# What makes a better minibinder against RsfS?

The surface in question on the ribosomal silencing factor RsfS, from Actinomycetota, is a patch of β-sheet flanked by short helices and loops. Leucines, valines and aromatic rings make much of it hydrophobic, while an arginine, a glutamate and an aspartate sit together on the strands. A 71-residue minibinder covers it mainly with its first two helices.

Target sequence: MENASTSHLESRALVDAAVVAADAKLAEELVALDVSELLGVVDYFVIASGRNSRQVSTLVDSIEEATKAHTDRGPLRVEGVKDASWVLMDYGDVVVHVFLDETRRFYDLEHLWSGAPRVDLSQVLPRARNEKASGS

Starting binder: MRSRKEAVERIIERILEVVGDDPEELRKYARYVVRMLKAFLGYEGLDEEEVDRLAESDDALERIREIIEEA

Computed backbone of the complex, before any changes:
């Protein structure tokens, strides 16, 4: 029986679903950070970039669809959808940030959270990302 | 189990650790904290214009802490 907070394996499954969905829509600079030691009730940040507002919106929609389909979870709140320069999707234990590239660089959350270990995404993205990077 | 309010407070603490007292950096991250505050606590108080004014103030993070206490 699940407790009030989501288990680490369930949080990781949500991260994986979000990252795969974002990659399928050609998100750039996909990163996941393990912030659980720093924040407690939040286990992971997922950070992705889109090249324009339309791609940001597409990434958000794709992530929401995939996380529901694969983990039966939708976000508790989504902030910033209207301007699509920075959308925050709060799942509770996981927070997804989808940025325009310029906004991503302005806030530089990887620097802010540099003490957080990076999550190894190679197991869920190895072929699609490697083939895409190689072909471009 | 830590609360969502504590998570926002820890974000503020992390910002202060990273940027110290640099006013431009503190104002930049005030916007980040407000977005997290709205998401984590469902806070509906600040529209974009109010966020812009807050982000230009020297006491932005202190004012955000007051909002957290009220929410």

The structures and the direction of each shift in binding are computed, and none has been confirmed by measurement. Each candidate is built on the best design so far and compared with it. Target residues are labelled as such, and all others belong to the binder.

## Helix 2 and its neighbors at the target's sheet

The first candidate is R10→I + K28→F. R10, in helix 1, rests on target L39, while K28, in helix 2, lies against target F106 and Y107 and hydrogen-bonds to the former's backbone. This variant is predicted to lose a great deal of affinity. I10 keeps its contact, but F28 touches only target F106 and has no side-chain donor for the bond. Y32 also loses its hydrogen bond to target W113, so lost polar contacts may be part of the cost.

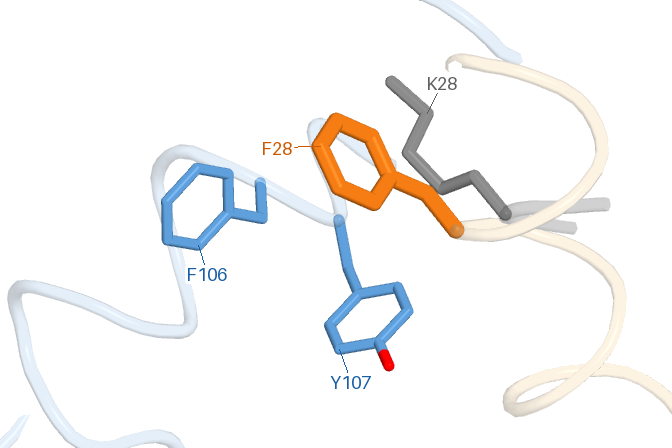
K28→F beside target F106 and Y107, with the old side chain gray, the new one orange and the target's residues blue. Only one of the repeated predictions is pictured each time, with dashes for its possible hydrogen bonds; the text goes by what most predictions agree on, which may be fewer bonds.

In F40→Y + L41→W, F40 starts against target V42, D90 and V95, and L41 just grazes target R77. Taken as a pair, the changes appear to disfavor binding in the model. Y40 keeps the same neighbors and W41 finds no lasting contact, so the contacts don't explain the loss.

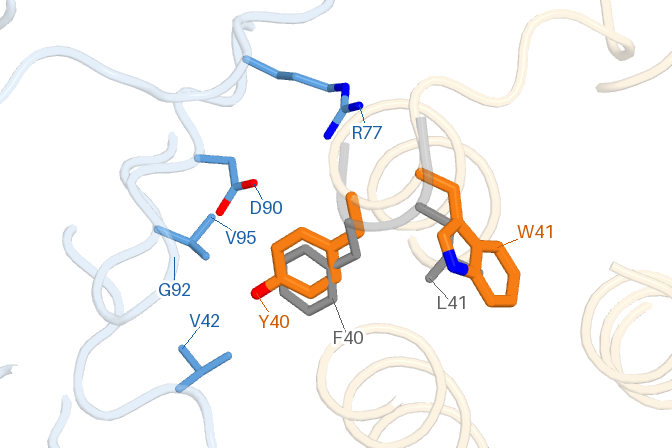
F40→Y + L41→W with target V42, R77, D90, G92 and V95.

S3→L + A39→D changes a loop serine that brushes target V41 and an alanine that sits on target L88, its backbone hydrogen-bonded to target R77. Following these changes, the binder is expected to bind less tightly. L3 still hardly makes contact. D39 keeps the backbone bond but presses against target E79 and D90, where repulsion between carboxylates is a likely penalty.

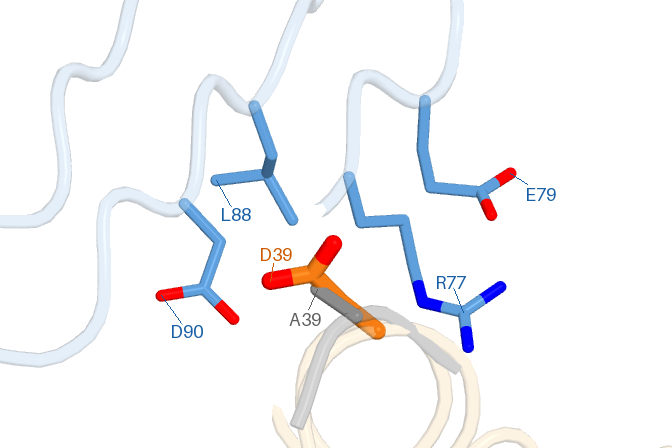
A39→D among target R77, E79, L88 and D90.

K38→P + A39→Y replaces that same alanine and the lysine lying against target E79. The pair is expected to weaken binding greatly. Y39 reaches target V42, D90 and the backbone of G92, but the bond to target R77 is gone, as is R4's salt bridge to target D90. Proline, which lacks a backbone NH, may distort the helix, and tyrosine may be too large here.

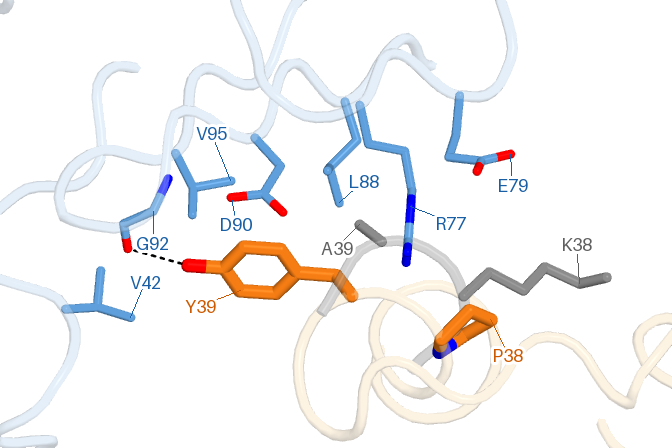
K38→P + A39→Y with target V42, R77, E79, L88, D90 and G92.

Next is V18→F + Y32→W. V18 touches target L112, while Y32 nestles among target W86, Y107, L109 and L112 and hydrogen-bonds to target W113. As modelled, this variant binds worse. F18 adds target H111 and W32 reaches target F45 and H97, but position 32 loses its hydrogen bond and R14 loses one to target S114. Broader packing seems not to guarantee a better fit.

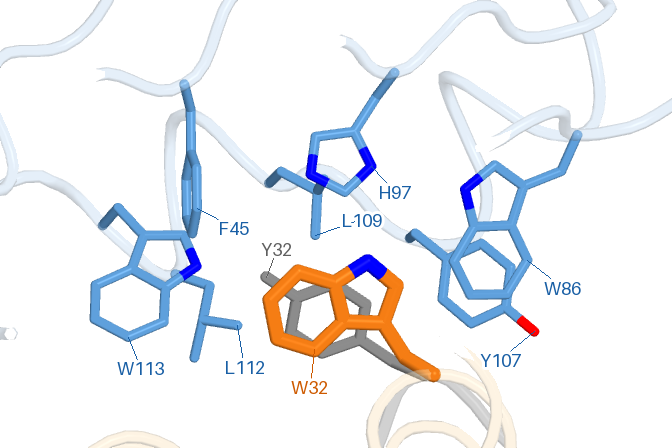
Y32→W among target F45, W86, H97, Y107, L109, L112 and W113.

V18→I + Y29→F + Y32→R + F40→Y revisits three of those sites and adds Y29, which touches target L112 and hydrogen-bonds to the backbone of target Y107. Predicted recognition of the target is far poorer than in the starting design. No reliable bound arrangement emerges, so any reason is a guess, though burying arginine's charge among rings and leucines is usually costly.

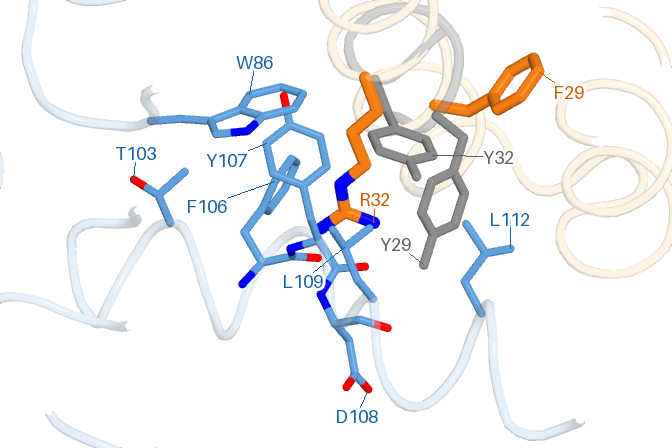
Y29→F + Y32→R, laid onto the earlier design's pose, near target W86, Y107, D108, L109 and L112.

I11→M + I15→V + A39→L + F40→M spans both helices. I11 touches target L39 and W113, I15 touches target L112, A39 sits on target L88, and F40 covers target V42, D90 and V95. This variant is predicted to gain affinity, and it becomes the best design so far. M11 and V15 keep their partners, while M40 makes only glancing contact. Binder L39 retains the backbone bond and spreads across target R77, E79, L88 and D90. Leucine plausibly fills the space that aspartate reached without bringing its charge, but none of the four changes is tested alone.

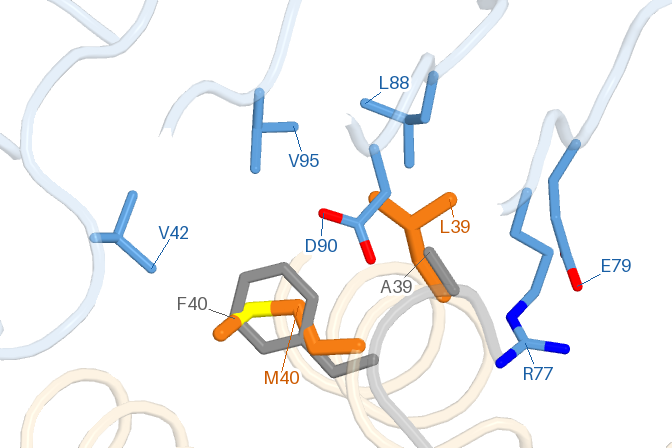
A39→L + F40→M with target V42, R77, E79, L88, D90 and V95.

## Helix 1 and the charged side chains of helix 2

With those four changes carried forward, the next candidate is A7→Y + K38→D. A7 lightly brushes target L39 and V41, and K38 leans on target E79. Together, the changes appear to strongly disfavor binding in the prediction. Y7 settles against target L39 and V42, but D38 puts a negative charge beside target E79. Repulsion is a likely contributor, and the bulkier residue at 7 may be another.

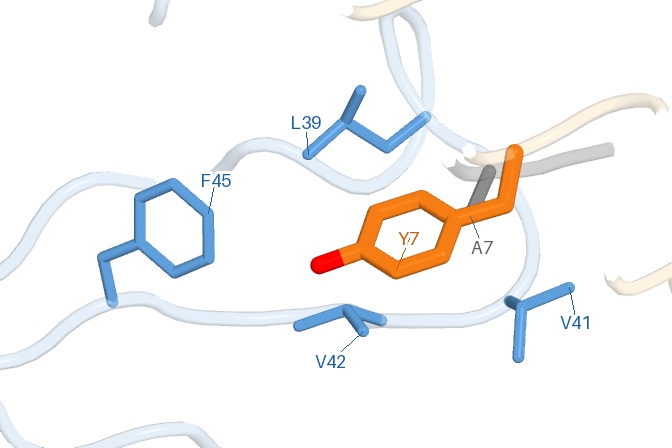
A7→Y beside target L39, V41, V42 and F45.

V15→E + K38→H alters the valine on target L112 and, again, the lysine on target E79. With these changes, the binder is predicted to bind much less tightly. E15 holds a carboxylate against that leucine, H38 scarcely reaches the glutamate, and R10 and R14 lose hydrogen bonds. A charge in a hydrophobic contact and a weaker partner for target E79 could both matter.

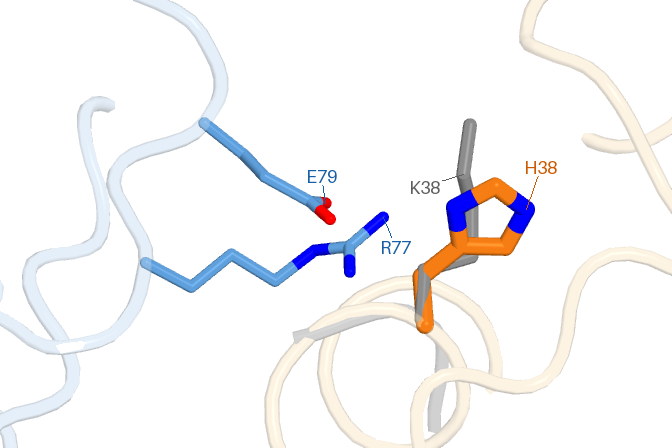
K38→H near target R77 and E79.

R10→W + R31→W replaces two arginines: R10 touches target L39 and hydrogen-bonds to the backbone of target L38, and R31 hydrogen-bonds to target Y107. The pair is expected to weaken binding severely. The binder can't be placed with confidence, so it is only conjecture that rigid indoles fit poorly where flexible, charged side chains were.

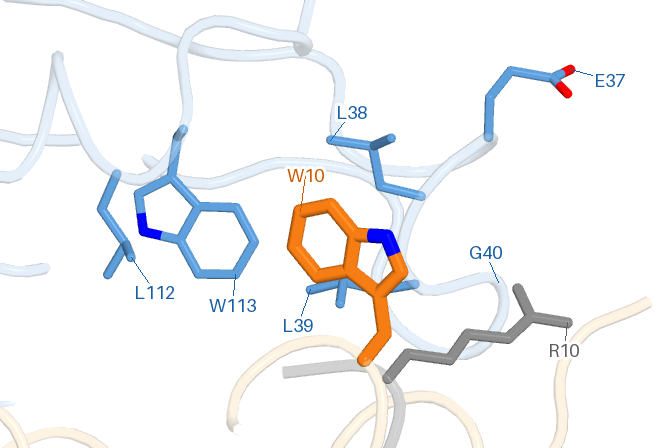
R10→W with target E37, L38, L39, G40, L112 and W113.

## The periphery and the middle of the sheet

In M1→S + V51→I, neither the N-terminal methionine nor V51, in helix 3, holds a steady contact with the target. The variant is computed to bind better, and both changes are carried forward. S1 and I51 make no lasting contact either, so the contacts offer no explanation. An effect on the binder's own fold is possible.

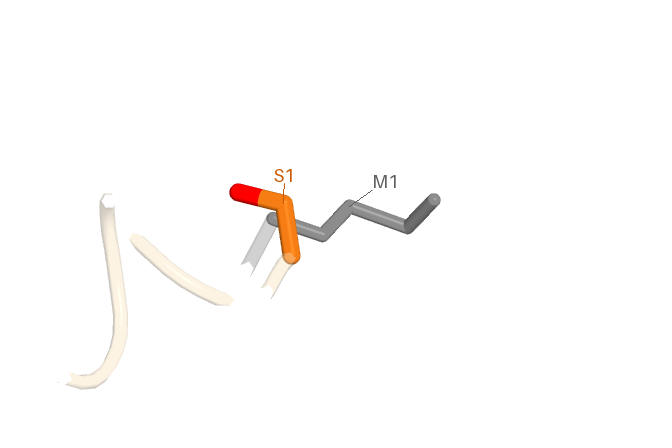
M1→S, with no target residue close enough to be drawn.

A7→W + R35→M changes the alanine skimming target L39, V41 and V42, and an arginine that lies across target W86 and L88 and bonds to the former's backbone. Modelled recognition is far poorer than in the best design so far. M35 keeps the packing without the bond. W7 reaches as far as target F45, while M11 loses target L39 and R4 loses its bond to target G92, suggesting that the big ring displaces its neighbors.

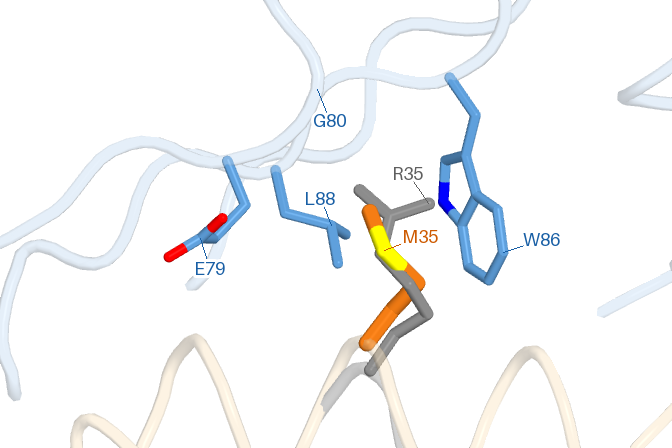
R35→M with target E79, G80, W86 and L88.

R35→P + L39→A replaces the same arginine and trims the binder leucine spanning target R77, E79, L88 and D90. This variant is predicted to lose much of its affinity. P35 touches only target W86, A39 hardly reaches the leucine's partners, and K38 loses its salt bridge to target E79. A proline-distorted helix and an emptied space probably compound each other.

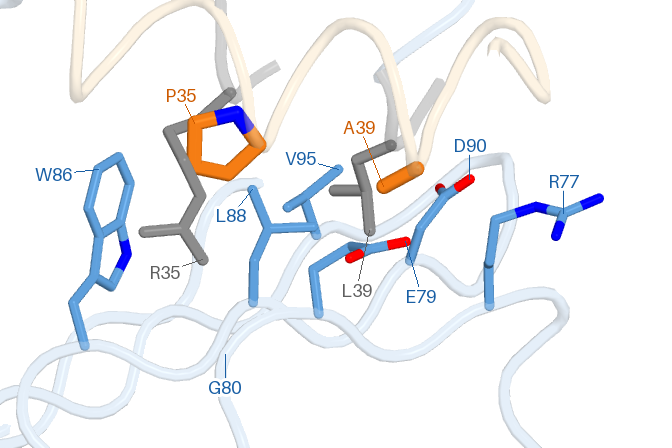
R35→P + L39→A over target R77, E79, W86, L88 and D90.

E17→R + L54→V involves residues in helices 1 and 3 that have no persistent contact with the target. Taken together, they appear to favor binding in the model, and this becomes the best design so far. Neither new side chain engages the target, leaving the gain unexplained. A more positive binder might suit this acidic target, or internal packing might shift.

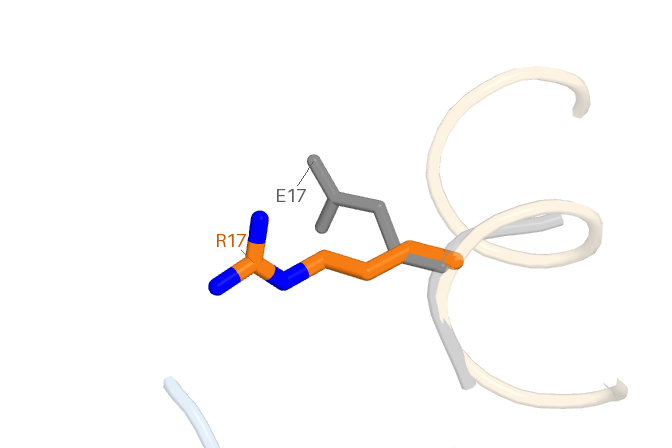
E17→R, with no target residue near enough to show.

## Around the target's L112 and W113

S3→A + R14→K + R35→M + K38→T alters several polar side chains. R14 lies on target L112 and W113 and hydrogen-bonds to target S114 and the backbone of target L112. S3 grazes target V41, R35 bonds to target W86, and K38 pairs with target E79. Following these changes, the binder is expected to bind far less tightly. There is no dependable pose to inspect, but giving up several polar anchors at once is a plausible cause.

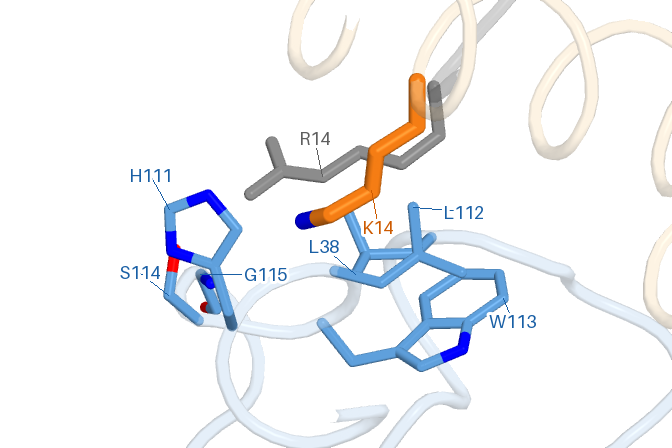
R14→K near target L38, H111, L112, W113, S114 and G115.

Y29→M + Y32→E + M36→I + K38→E runs along helix 2. Y29 bonds to the backbone of target Y107 and D108, Y32 fills the aromatic hollow and bonds to target H97 and W113, M36 covers target F45, L88 and V95, and K38 pairs with target E79. The set is expected to weaken binding drastically. The bound position is uncertain, though glutamates would presumably be unwelcome both in that hollow and beside target E79.

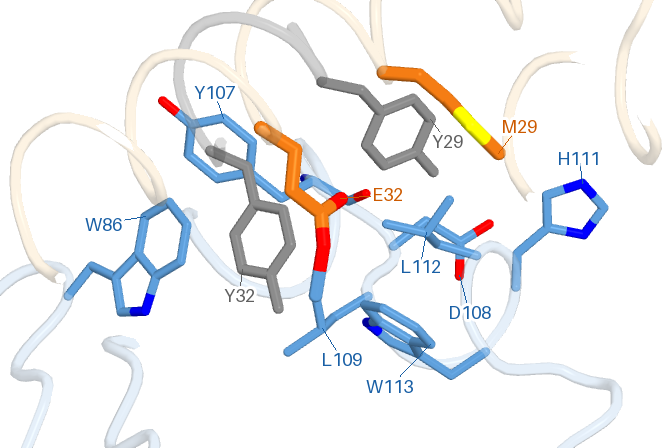
Y29→M + Y32→E with target W86, Y107, D108, L109, L112 and W113.

R14→E + L37→A reverses the charge of the arginine on target L112, W113 and S114 and shortens a leucine with no steady target contact. The variant is predicted to bind about as well, and it isn't carried forward. E14 lacks the arginine's hydrogen bonds but rests on target L38 and W113, while A7 gains packing on target L39 and Y32 on target H97. R14's bonds therefore seem dispensable, or at least replaceable.

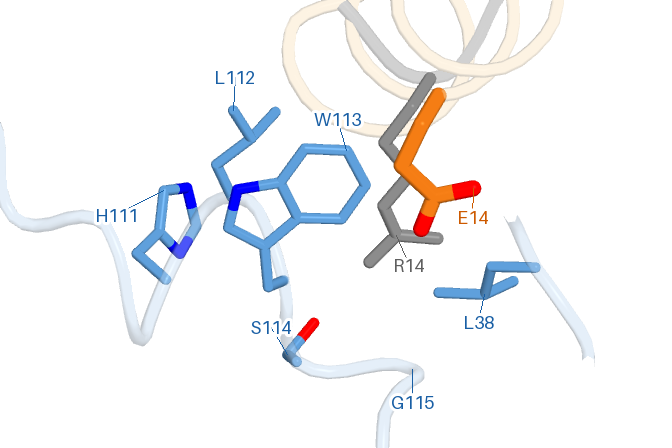
R14→E beside target L38, H111, L112, W113, S114 and G115.

R4→H + R10→V + R14→F + R35→L replaces four arginines. R4 forms a salt bridge with target D90 and bonds to the backbone of target G92; the others lie on target L39, L112 and W86, respectively. Computed recognition is far poorer than in the best design so far. All the new side chains touch the target, but none makes a hydrogen bond or salt bridge. Since glutamate is tolerated at 14, the lost bonds at 4 and 35 are likelier suspects, though nothing isolates them.

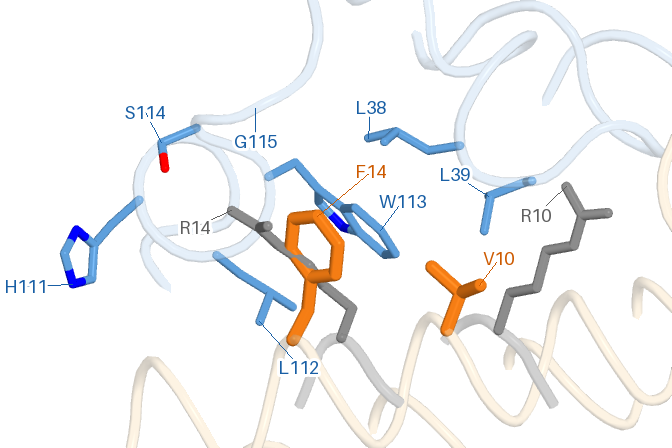
R10→V + R14→F with target L38, L39, H111, L112, W113 and S114.

R2→W + V15→Y changes a loop arginine with no regular partner and the valine on target L112. This variant is predicted to lose affinity heavily. W2 finds no partner either, Y15 only skims that leucine, and both M11 and R14 lose packing. Tyrosine may be too bulky for helix 1 to sit as before.

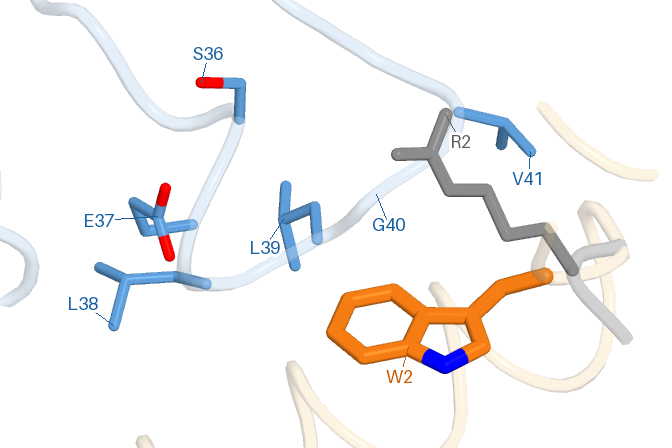
R2→W with target S36, E37, L38, L39, G40 and V41.

## The whole interface

The best design overall carries I11→M + I15→V + A39→L + F40→M, then M1→S + V51→I, then E17→R + L54→V. It is predicted to bind far better than the starting design, and its interface is modelled with confidence.

Final binder: SRSRKEAVERMIERVLRVVGDDPEELRKYARYVVRMLKLMLGYEGLDEEEIDRVAESDDALERIREIIEEA

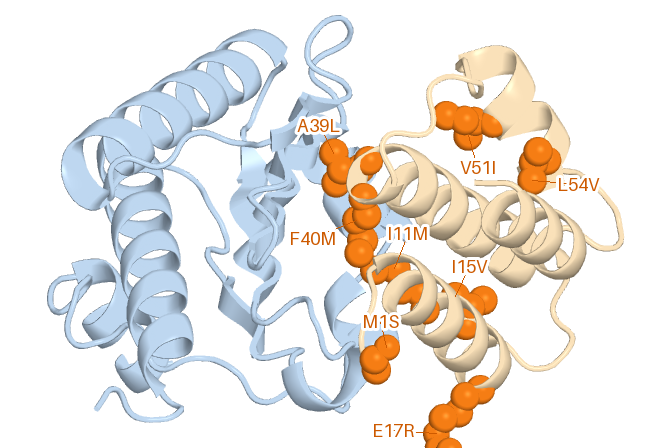
The whole final complex, with the target pale blue, the binder pale orange and the side chains that differ from the start as orange spheres.

Every candidate combines changes, so the preferences at single positions are inferences. On helix 2, the predictions favor side chains that both pack and make polar bonds: K28 and Y29 along the backbone of target F106 to D108, tyrosine at 32 in the hollow by target W86 and W113, arginine at 35 on target W86, and lysine at 38 opposite target E79. They also favor medium-sized hydrophobic residues over target L88, with methionine at 36 and leucine at 39.

On helix 1, the predictions favor arginine at 4 for target D90, arginine at 10, a small residue at 7, and modest nonpolar side chains at 11, 15 and 18 against target L39, L112 and W113. Position 14 looks more forgiving than its contacts suggest, and changes away from the interface are worth exploring. The predictions argue against acids at 38 or 39, charges at 15 or 32, prolines in helix 2, and large aromatics that crowd their neighbors or replace a hydrogen bond with packing alone.